User: The target is formate dehydrogenase from a Myxococcales bacterium.

Target sequence: MARVLGKSLQGMLESVAKAGEPRNLERDRAHRALKRCGEEVDAGRLARAVQRALGYVPPRALPLLAERAGLTAESLLTRLEALEEIRLEPECQQRIEICSGRTCARRGGAKLIRLARGTLGVNMFETTPGQQIRLEPFRCFGQCARAPNIRMNGVIQGAMTEKRFGLLLGLLGRGKR

Starting minibinder: GYLVFSDEEGSLEEDLDDAEEDLEDYAFMMVYNAREDPEDAAESLRELEREAERDPRAQRVFAEAIRALRRLAQ

Folding the sequences together gives this model.
Amino acid sequence: MARVLGKSLQGMLESVAKAGEPRNLERDRAHRALKRCGEEVDAGRLARAVQRALGYVPPRALPLLAERAGLTAESLLTRLEALEEIRLEPECQQRIEICSGRTCARRGGAKLIRLARGTLGVNMFETTPGQQIRLEPFRCFGQCARAPNIRMNGVIQGAMTEKRFGLLLGLLGRGKR
Amino acid sequence: GYLVFSDEEGSLEEDLDDAEEDLEDYAFMMVYNAREDPEDAAESLRELEREAERDPRAQRVFAEAIRALRRLAQ
């Protein structure tokens, strides 16, 4: 089990560093979903395939969809907004954002990310299947007097510790029941 | 669990593994933050380079992040 997320961070860093081709980021996952669609070019069906794989249609998938469907990005958005089942925002009951600014990173933010990934079984930019908990970074404005910070369902909580965060993560898992 | 021996030496291997994962997630945060705000890239780069000079684990773990930050700081 030591290799569960073994080199996934390094893969994520490489993906982020290669702008526009993040391996674990939403564009890359959408690209793989579209490759499974074979010769399909219908925008609605392509969008549903992306949504099935990622839980929604992220902004980074839109250029891929538009190119595949032969539409401009604007025409694609108009068509997708008309489809009731297409979600352009992440579908989740809970959203956890971990501040990724330099001050928060230095004051233990990395440990919070590791704890969240281990506890939830997902990487950044992923959502748990059964509990609908989404894990994301967010950029803070720097000089956070109460680092490290998280934002949980829109509420910022500062001076976060591993123990307190672990408790919060446990409560979120049980809150869906 | 609570260990019997000193945690300074008896848990060095475990500390190194945890430290590497922390360094990996730290590097992720620095690159992500610089992607969101390129004005921070140069300072983030210097911070990672400084840690890499002090710590062979950081030198190894930060290598990719440092390359990415150099591109963002151009």

None of these binders has been made or tested; all structures and binding effects are predictions.

For the first step, determine whether the binder's Glu47 to Ile variant retains, exceeds, or falls short of the starting design's binding.

Advisor: It retains it, by prediction. Glu47, in the second helix, forms a salt bridge with the target's Arg106, while uncharged Ile only grazes Arg102 and Arg106. The binder shifts and gains packing on the target's Pro22 and Leu25, which may offset the lost bridge. The starting design stays.

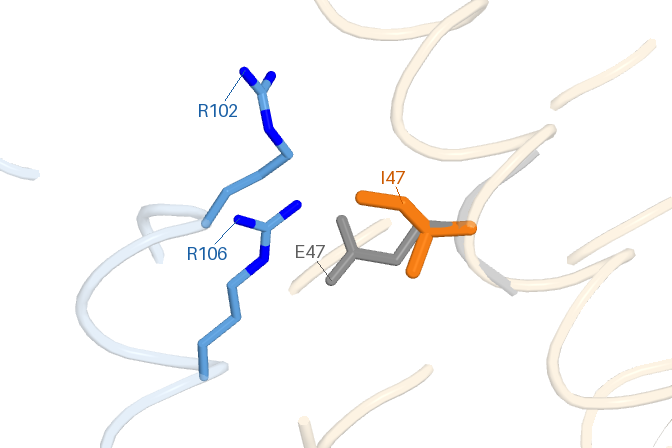
Glu47 to Ile near Arg102 and Arg106, with the old side chain overlaid in gray, the new one orange and target residues blue. Only one of the repeated predictions is pictured each time, with dashes for its possible hydrogen bonds; the text follows the consensus of the predictions, so the two can differ.

User: Does combining Tyr32 to Leu, Asp37 to Glu and Glu64 to Ile improve binding, or is it a liability?

Advisor: It's a predicted liability. Tyr32 rests on the target's Ser100, Pro137 and Phe138, loop residue Asp37 pairs with its Arg139, and Glu64 sits near its like-charged Glu14. The variant has no reliable pose. Losing the aromatic ring could matter, but no substitution can be singled out.

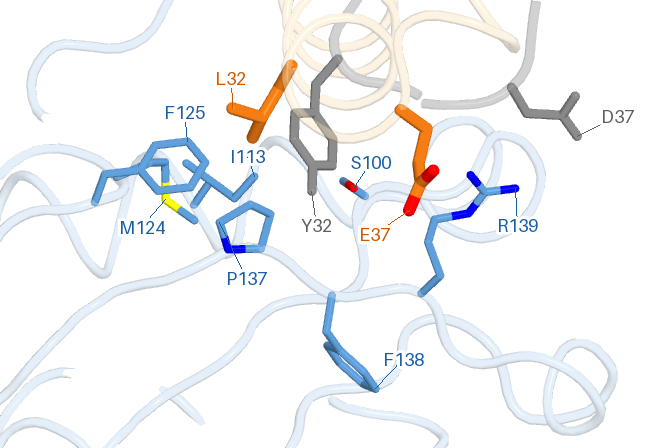
Tyr32 to Leu and Asp37 to Glu, with target residues including Pro137, Phe138 and Arg139.

User: Rate Phe28 to Leu: helps, hurts, or neutral?

Advisor: It hurts predicted binding badly. Phe28, in the first helix, fits against the target's Met12, Leu13, Met124 and Pro137. With Leu, the binder finds no convincing placement, suggesting that this hydrophobic patch needs a broad ring as well as nonpolar character.

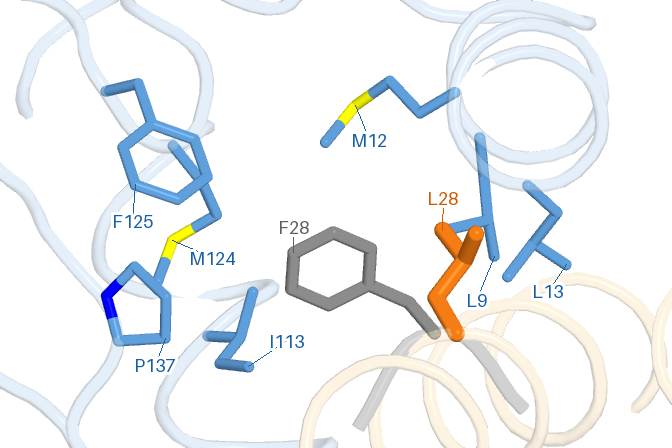
Phe28 to Leu, laid onto the earlier pose, near the target's Met12, Leu13, Met124 and Pro137.

User: I'd welcome your opinion on whether Met29 to Gln pushes affinity up or down.

Advisor: Far down, in the prediction. Met29 lies against the target's Ser100, Ala105, Gly109, Ala110 and Ile113. Gln is similar in length, but its amide probably suits this mostly nonpolar surface poorly, and the pose becomes uncertain.

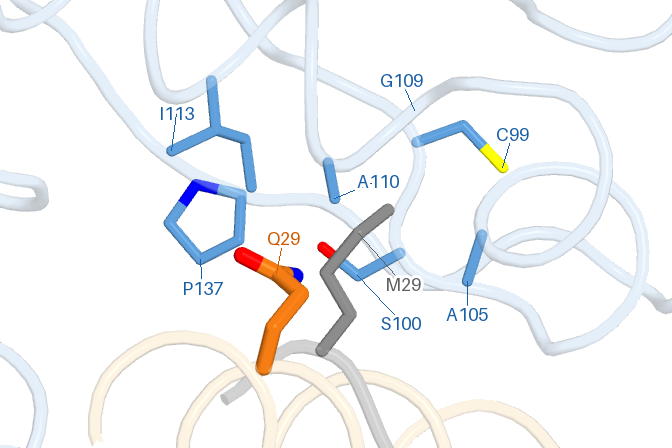
Met29 to Gln, laid onto the earlier pose, near the target's Ser100, Ala105, Gly109, Ala110 and Ile113.

User: Tell me if Met29 to Leu compromises binding.

Advisor: Yes, predicted binding is compromised, though less than with Gln. Leu keeps the hydrophobic character but also yields no dependable pose. The site seems to need the slim, flexible shape of Met too, so Met29 stays.

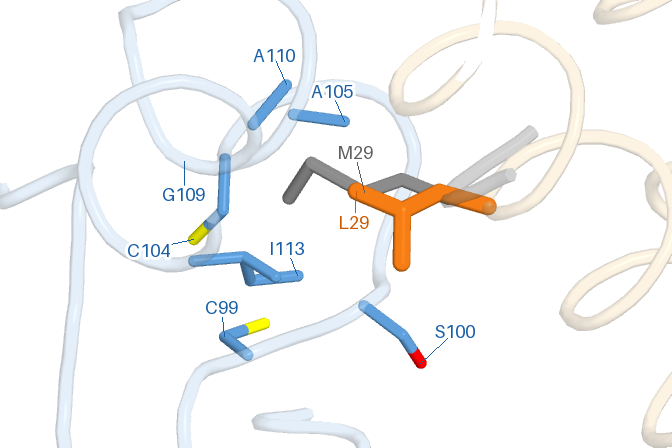
Met29 to Leu among the target's Ser100, Ala105, Gly109, Ala110 and Ile113.

User: Answer with up, down, or flat: how does Asp18 to Glu affect binding?

Advisor: Up, as modelled. Both acids, in the first helix, pack against the target's Arg114 and form a salt bridge with it. The extra reach of Glu may let the binder settle differently: Asn33 gains a hydrogen bond and Asp40 a salt bridge, both with the target's Arg139. This becomes the best design so far.

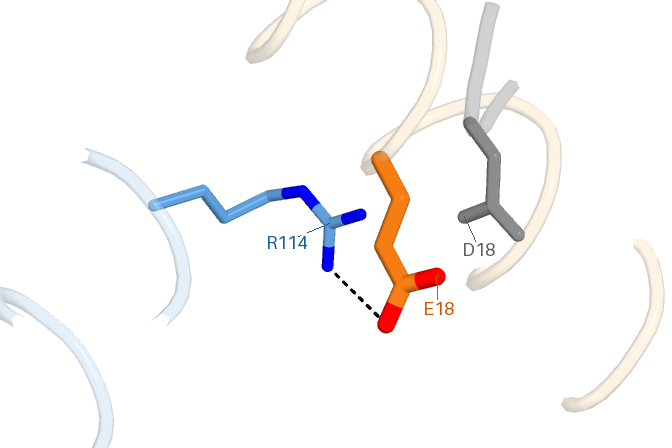
Asp18 to Glu beside the target's Arg114.

User: With Phe28 to Ile, Glu36 to Met and Asp40 to Asn, does binding match, exceed, or fall short of the best design so far?

Advisor: It is predicted to fall far short. Phe28 now packs against the target's Met124, Phe125 and Pro137, Glu36 pairs with its Arg60, and Asp40 with its Arg102 and Arg139. The variant drops the ring and both charges and has no trustworthy pose. The earlier Leu result makes position 28 a suspect, without isolating it.

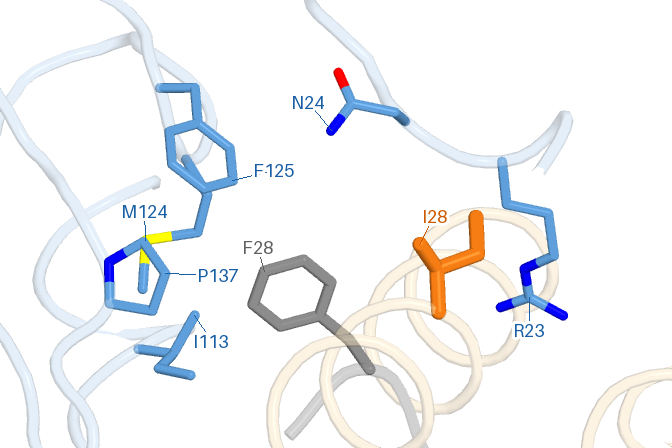
Phe28 to Ile, laid onto the earlier pose, near the target's Met124, Phe125 and Pro137.

User: Do Tyr26 to His, Ser44 to Arg and Ala65 to Ser together improve binding, or are they a liability?

Advisor: They're a large liability in the prediction. Tyr26 leans on the target's Ala105, Ser44 just brushes its Arg102, and Ala65 makes no lasting target contact. The variant cannot be placed reliably. Arg44 might repel Arg102, but the three effects can't be separated.

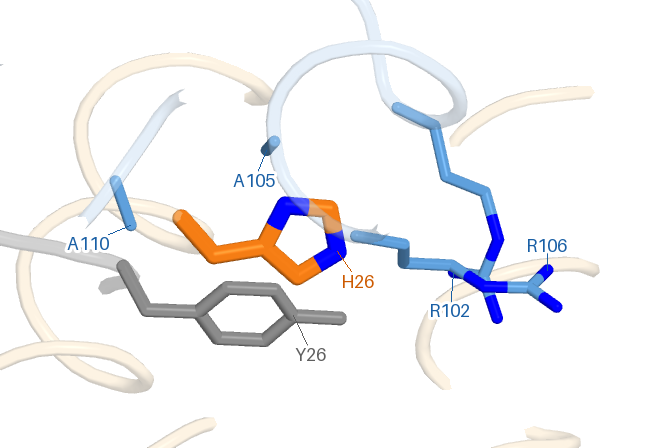
Tyr26 to His near the target's Arg102, Ala105, Arg106 and Ala110.

User: Rate Glu18 to Arg: helps, hurts, or neutral?

Advisor: It hurts, by prediction. The salt bridge to the target's Arg114 disappears, and Arg18 holds no stable target contact. As the binder shifts, Phe28 reaches the target's Ile113, but Glu36 loses its bridge to Arg60. Since both acids pair with Arg114, position 18 appears to need negative charge. Glu18 stays.

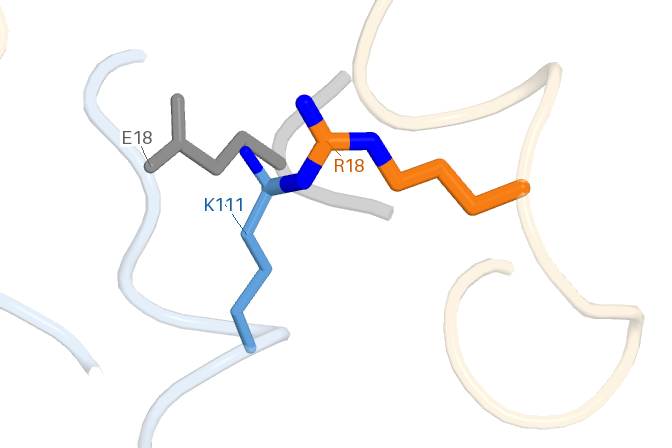
Glu18 to Arg, with the old binder overlaid on the new pose, near the target's Lys111.

User: Would you say Glu21 to Gln pushes affinity up or down?

Advisor: Up, according to the prediction. Glu21 began with a salt bridge to the target's Arg114, but by now only packs against it, as Gln does. Removing an unpaired charge near the binder's Glu18 and Asp22 may ease repulsion. The shifted pose adds a bridge from Glu47 to the target's Arg102, though Tyr32 loses packing on Phe125 and Asp37 on Arg139. Gln21 is carried forward.

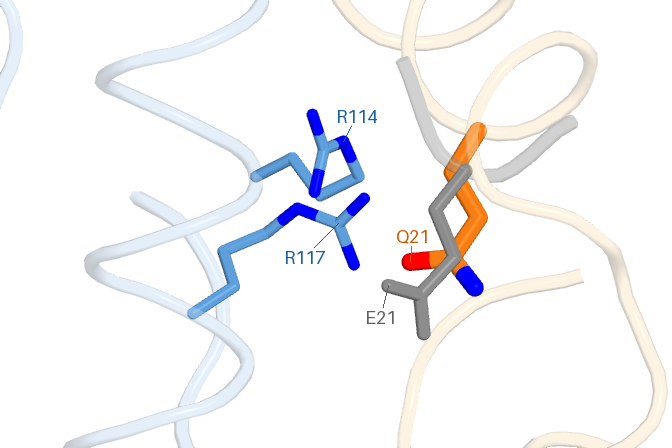
Glu21 to Gln beside the target's Arg114 and Arg117.

User: Tell me if Asp40 to Glu compromises binding.

Advisor: Yes, predicted binding is severely compromised. Asp40, in the second helix, packs against the target's Arg102 and forms a salt bridge with it. Glu keeps the charge, yet no clear pose emerges. The extra length may fit poorly among the current neighbors. Asp40 stays at this step.

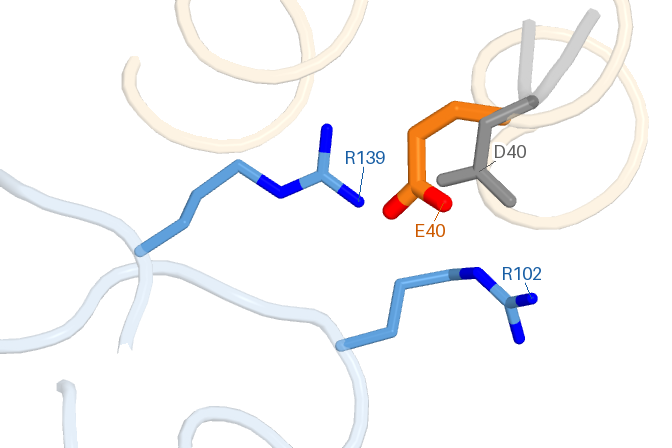
Asp40 to Glu, laid onto the earlier pose, near the target's Arg102 and Arg139.

User: Up, down, or flat: how does Asp25 to Asn affect binding?

Advisor: Up, in the model. Asp25, in the first helix, forms a salt bridge with the target's Arg117 and a hydrogen bond to the Arg114 backbone. Asn hydrogen bonds to Arg117 and the Ala110 backbone instead, while keeping the packing on Ala110 and Ile113. Its amide can both donate and accept hydrogen bonds, which probably suits this spot. The binder's Tyr32 and Asp37 regain their lost packing, while Asn33 loses its bond to Arg139. This is now the best design so far.

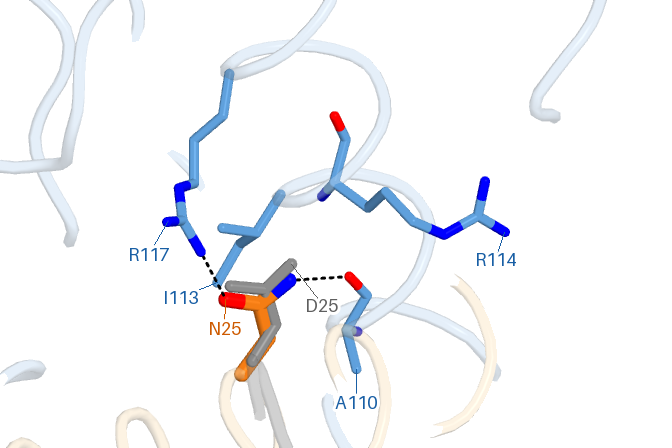
Asp25 to Asn with the target's Ala110, Ile113, Arg114 and Arg117.

User: Determine whether a variant with Asp40 to Glu, Ser44 to Asn and Glu47 to Asp retains, exceeds, or falls short of that design's binding.

Advisor: It exceeds it, as computed. Position 40 switches its salt bridge from the target's Arg102 to Arg139. Asn44 hydrogen bonds to Arg102, which Ser hardly reached, and Asp47 keeps the bridges to Arg102 and Arg106. The binder's Asn33 gains bonds to the target's Ser100 and Arg139, while Glu36 and Asp37 let go of Arg139.

Glu40 fared poorly alone, so its effect seems to depend on its surroundings, perhaps on Asn44 tending Arg102. No single substitution earns the credit, and all three are carried forward.

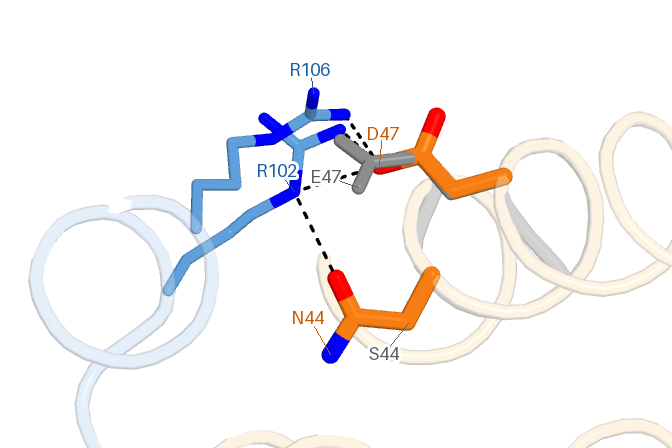
Glu47 to Asp and Ser44 to Asn, with the old binder overlaid on the new pose, near the target's Arg102 and Arg106.

User: Does Asn33 to Tyr improve binding, or is it a liability?

Advisor: It's a major predicted liability. Asn33, in the first helix, hydrogen bonds to the target's Ser100 backbone and, through its own backbone, to Arg139. Tyr packs against Ser100, Gly101, Arg102 and Arg139, but the pose moves and both bonds vanish. Bulk apparently can't replace a compact polar fit here.

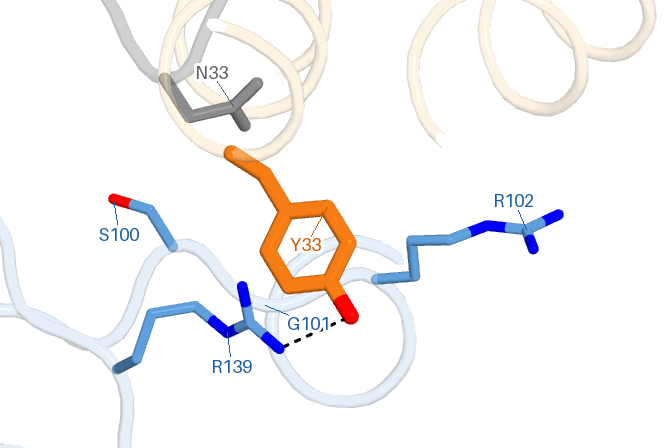
Asn33 to Tyr among the target's Ser100, Gly101, Arg102 and Arg139.

User: Rate Phe28 to Gln: helps, hurts, or neutral?

Advisor: It hurts greatly, by prediction. Phe28 now touches the target's Leu9, Met12, Met124, Phe125 and Pro137, and polar Gln holds none of them steadily. The binder's Met29 and Tyr32 also lose some packing, despite new contacts from Tyr26 and Asn33. Together with the Leu result, this suggests the ring anchors the helix.

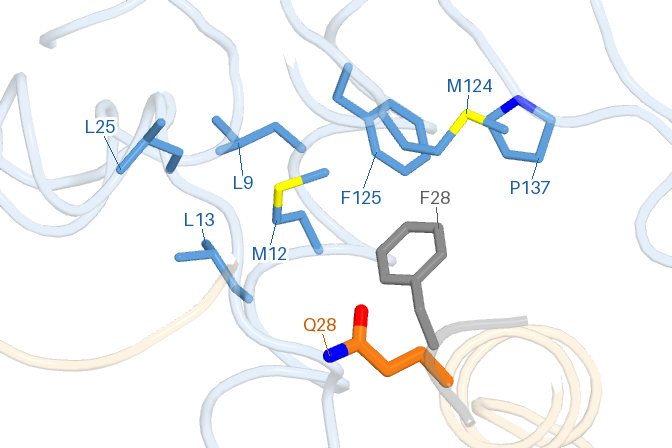
Phe28 to Gln near the target's Leu9, Met12, Met124, Phe125 and Pro137.

User: What's your opinion on whether Tyr32 to Ala, Arg35 to Tyr and Arg71 to Tyr together push affinity up or down?

Advisor: Down, the prediction says. Ala32 gives up the packing on the target's Ser100, Phe125, Pro137 and Phe138. Both arginines only skim the target, whereas Tyr35 packs on its Val16 and Arg23, and Tyr71 on its Leu13 and Ala17, with a hydrogen bond to the Ala17 backbone. These peripheral gains may not repay the loss at position 32, though that substitution isn't isolated. None is kept.

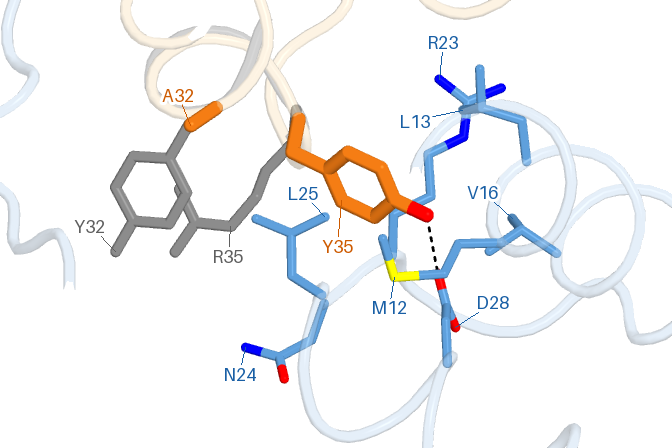
Arg35 to Tyr and Tyr32 to Ala, with the old binder overlaid on the new pose, near target residues including Leu13, Val16 and Arg23.

User: Which design is best overall?

Advisor: The one carrying Asp18 to Glu, Glu21 to Gln, Asp25 to Asn, Asp40 to Glu, Ser44 to Asn and Glu47 to Asp. It is predicted to bind far better than the starting design, and its modelled interface is well supported.

Final sequence: GYLVFSDEEGSLEEDLDEAEQDLENYAFMMVYNAREDPEEAAENLRDLEREAERDPRAQRVFAEAIRALRRLAQ

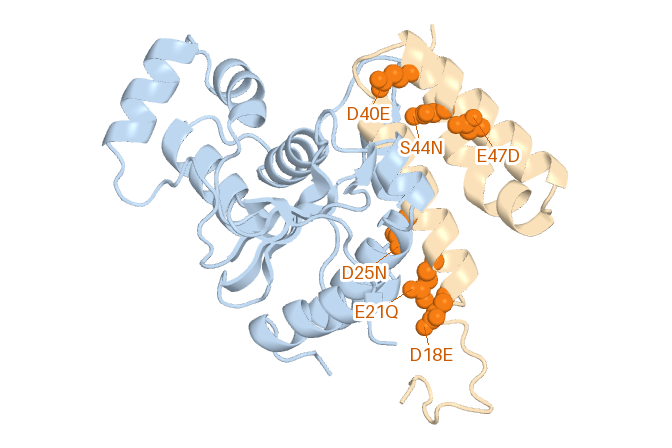
The final complex, with the target pale blue, the binder pale orange and side chains that differ from the start as orange spheres.

User: What does this target want from a binder?

Advisor: The predictions favor a hydrophobic core on the binder's first helix: aromatic Phe28 against the target's Met124, Phe125 and Pro137, flexible Met29 across Ala105 to Ile113, and probably Tyr32 against Pro137 and Phe138, though it was only changed in combinations.

Around that core, they favor polar partners for the target's arginines: Glu18 and Asp22 for Arg114, and Glu40, Asn44 and Asp47 as a set for Arg102, Arg106 and Arg139. More negative charge isn't always better, since neutral amides are preferred at binder positions 21 and 25, and compact Asn suits position 33.

They disfavor smaller or polar residues at 28, branched or polar ones at 29, positive charge at 18, a bulky ring at 33, and lengthening Asp40 on its own.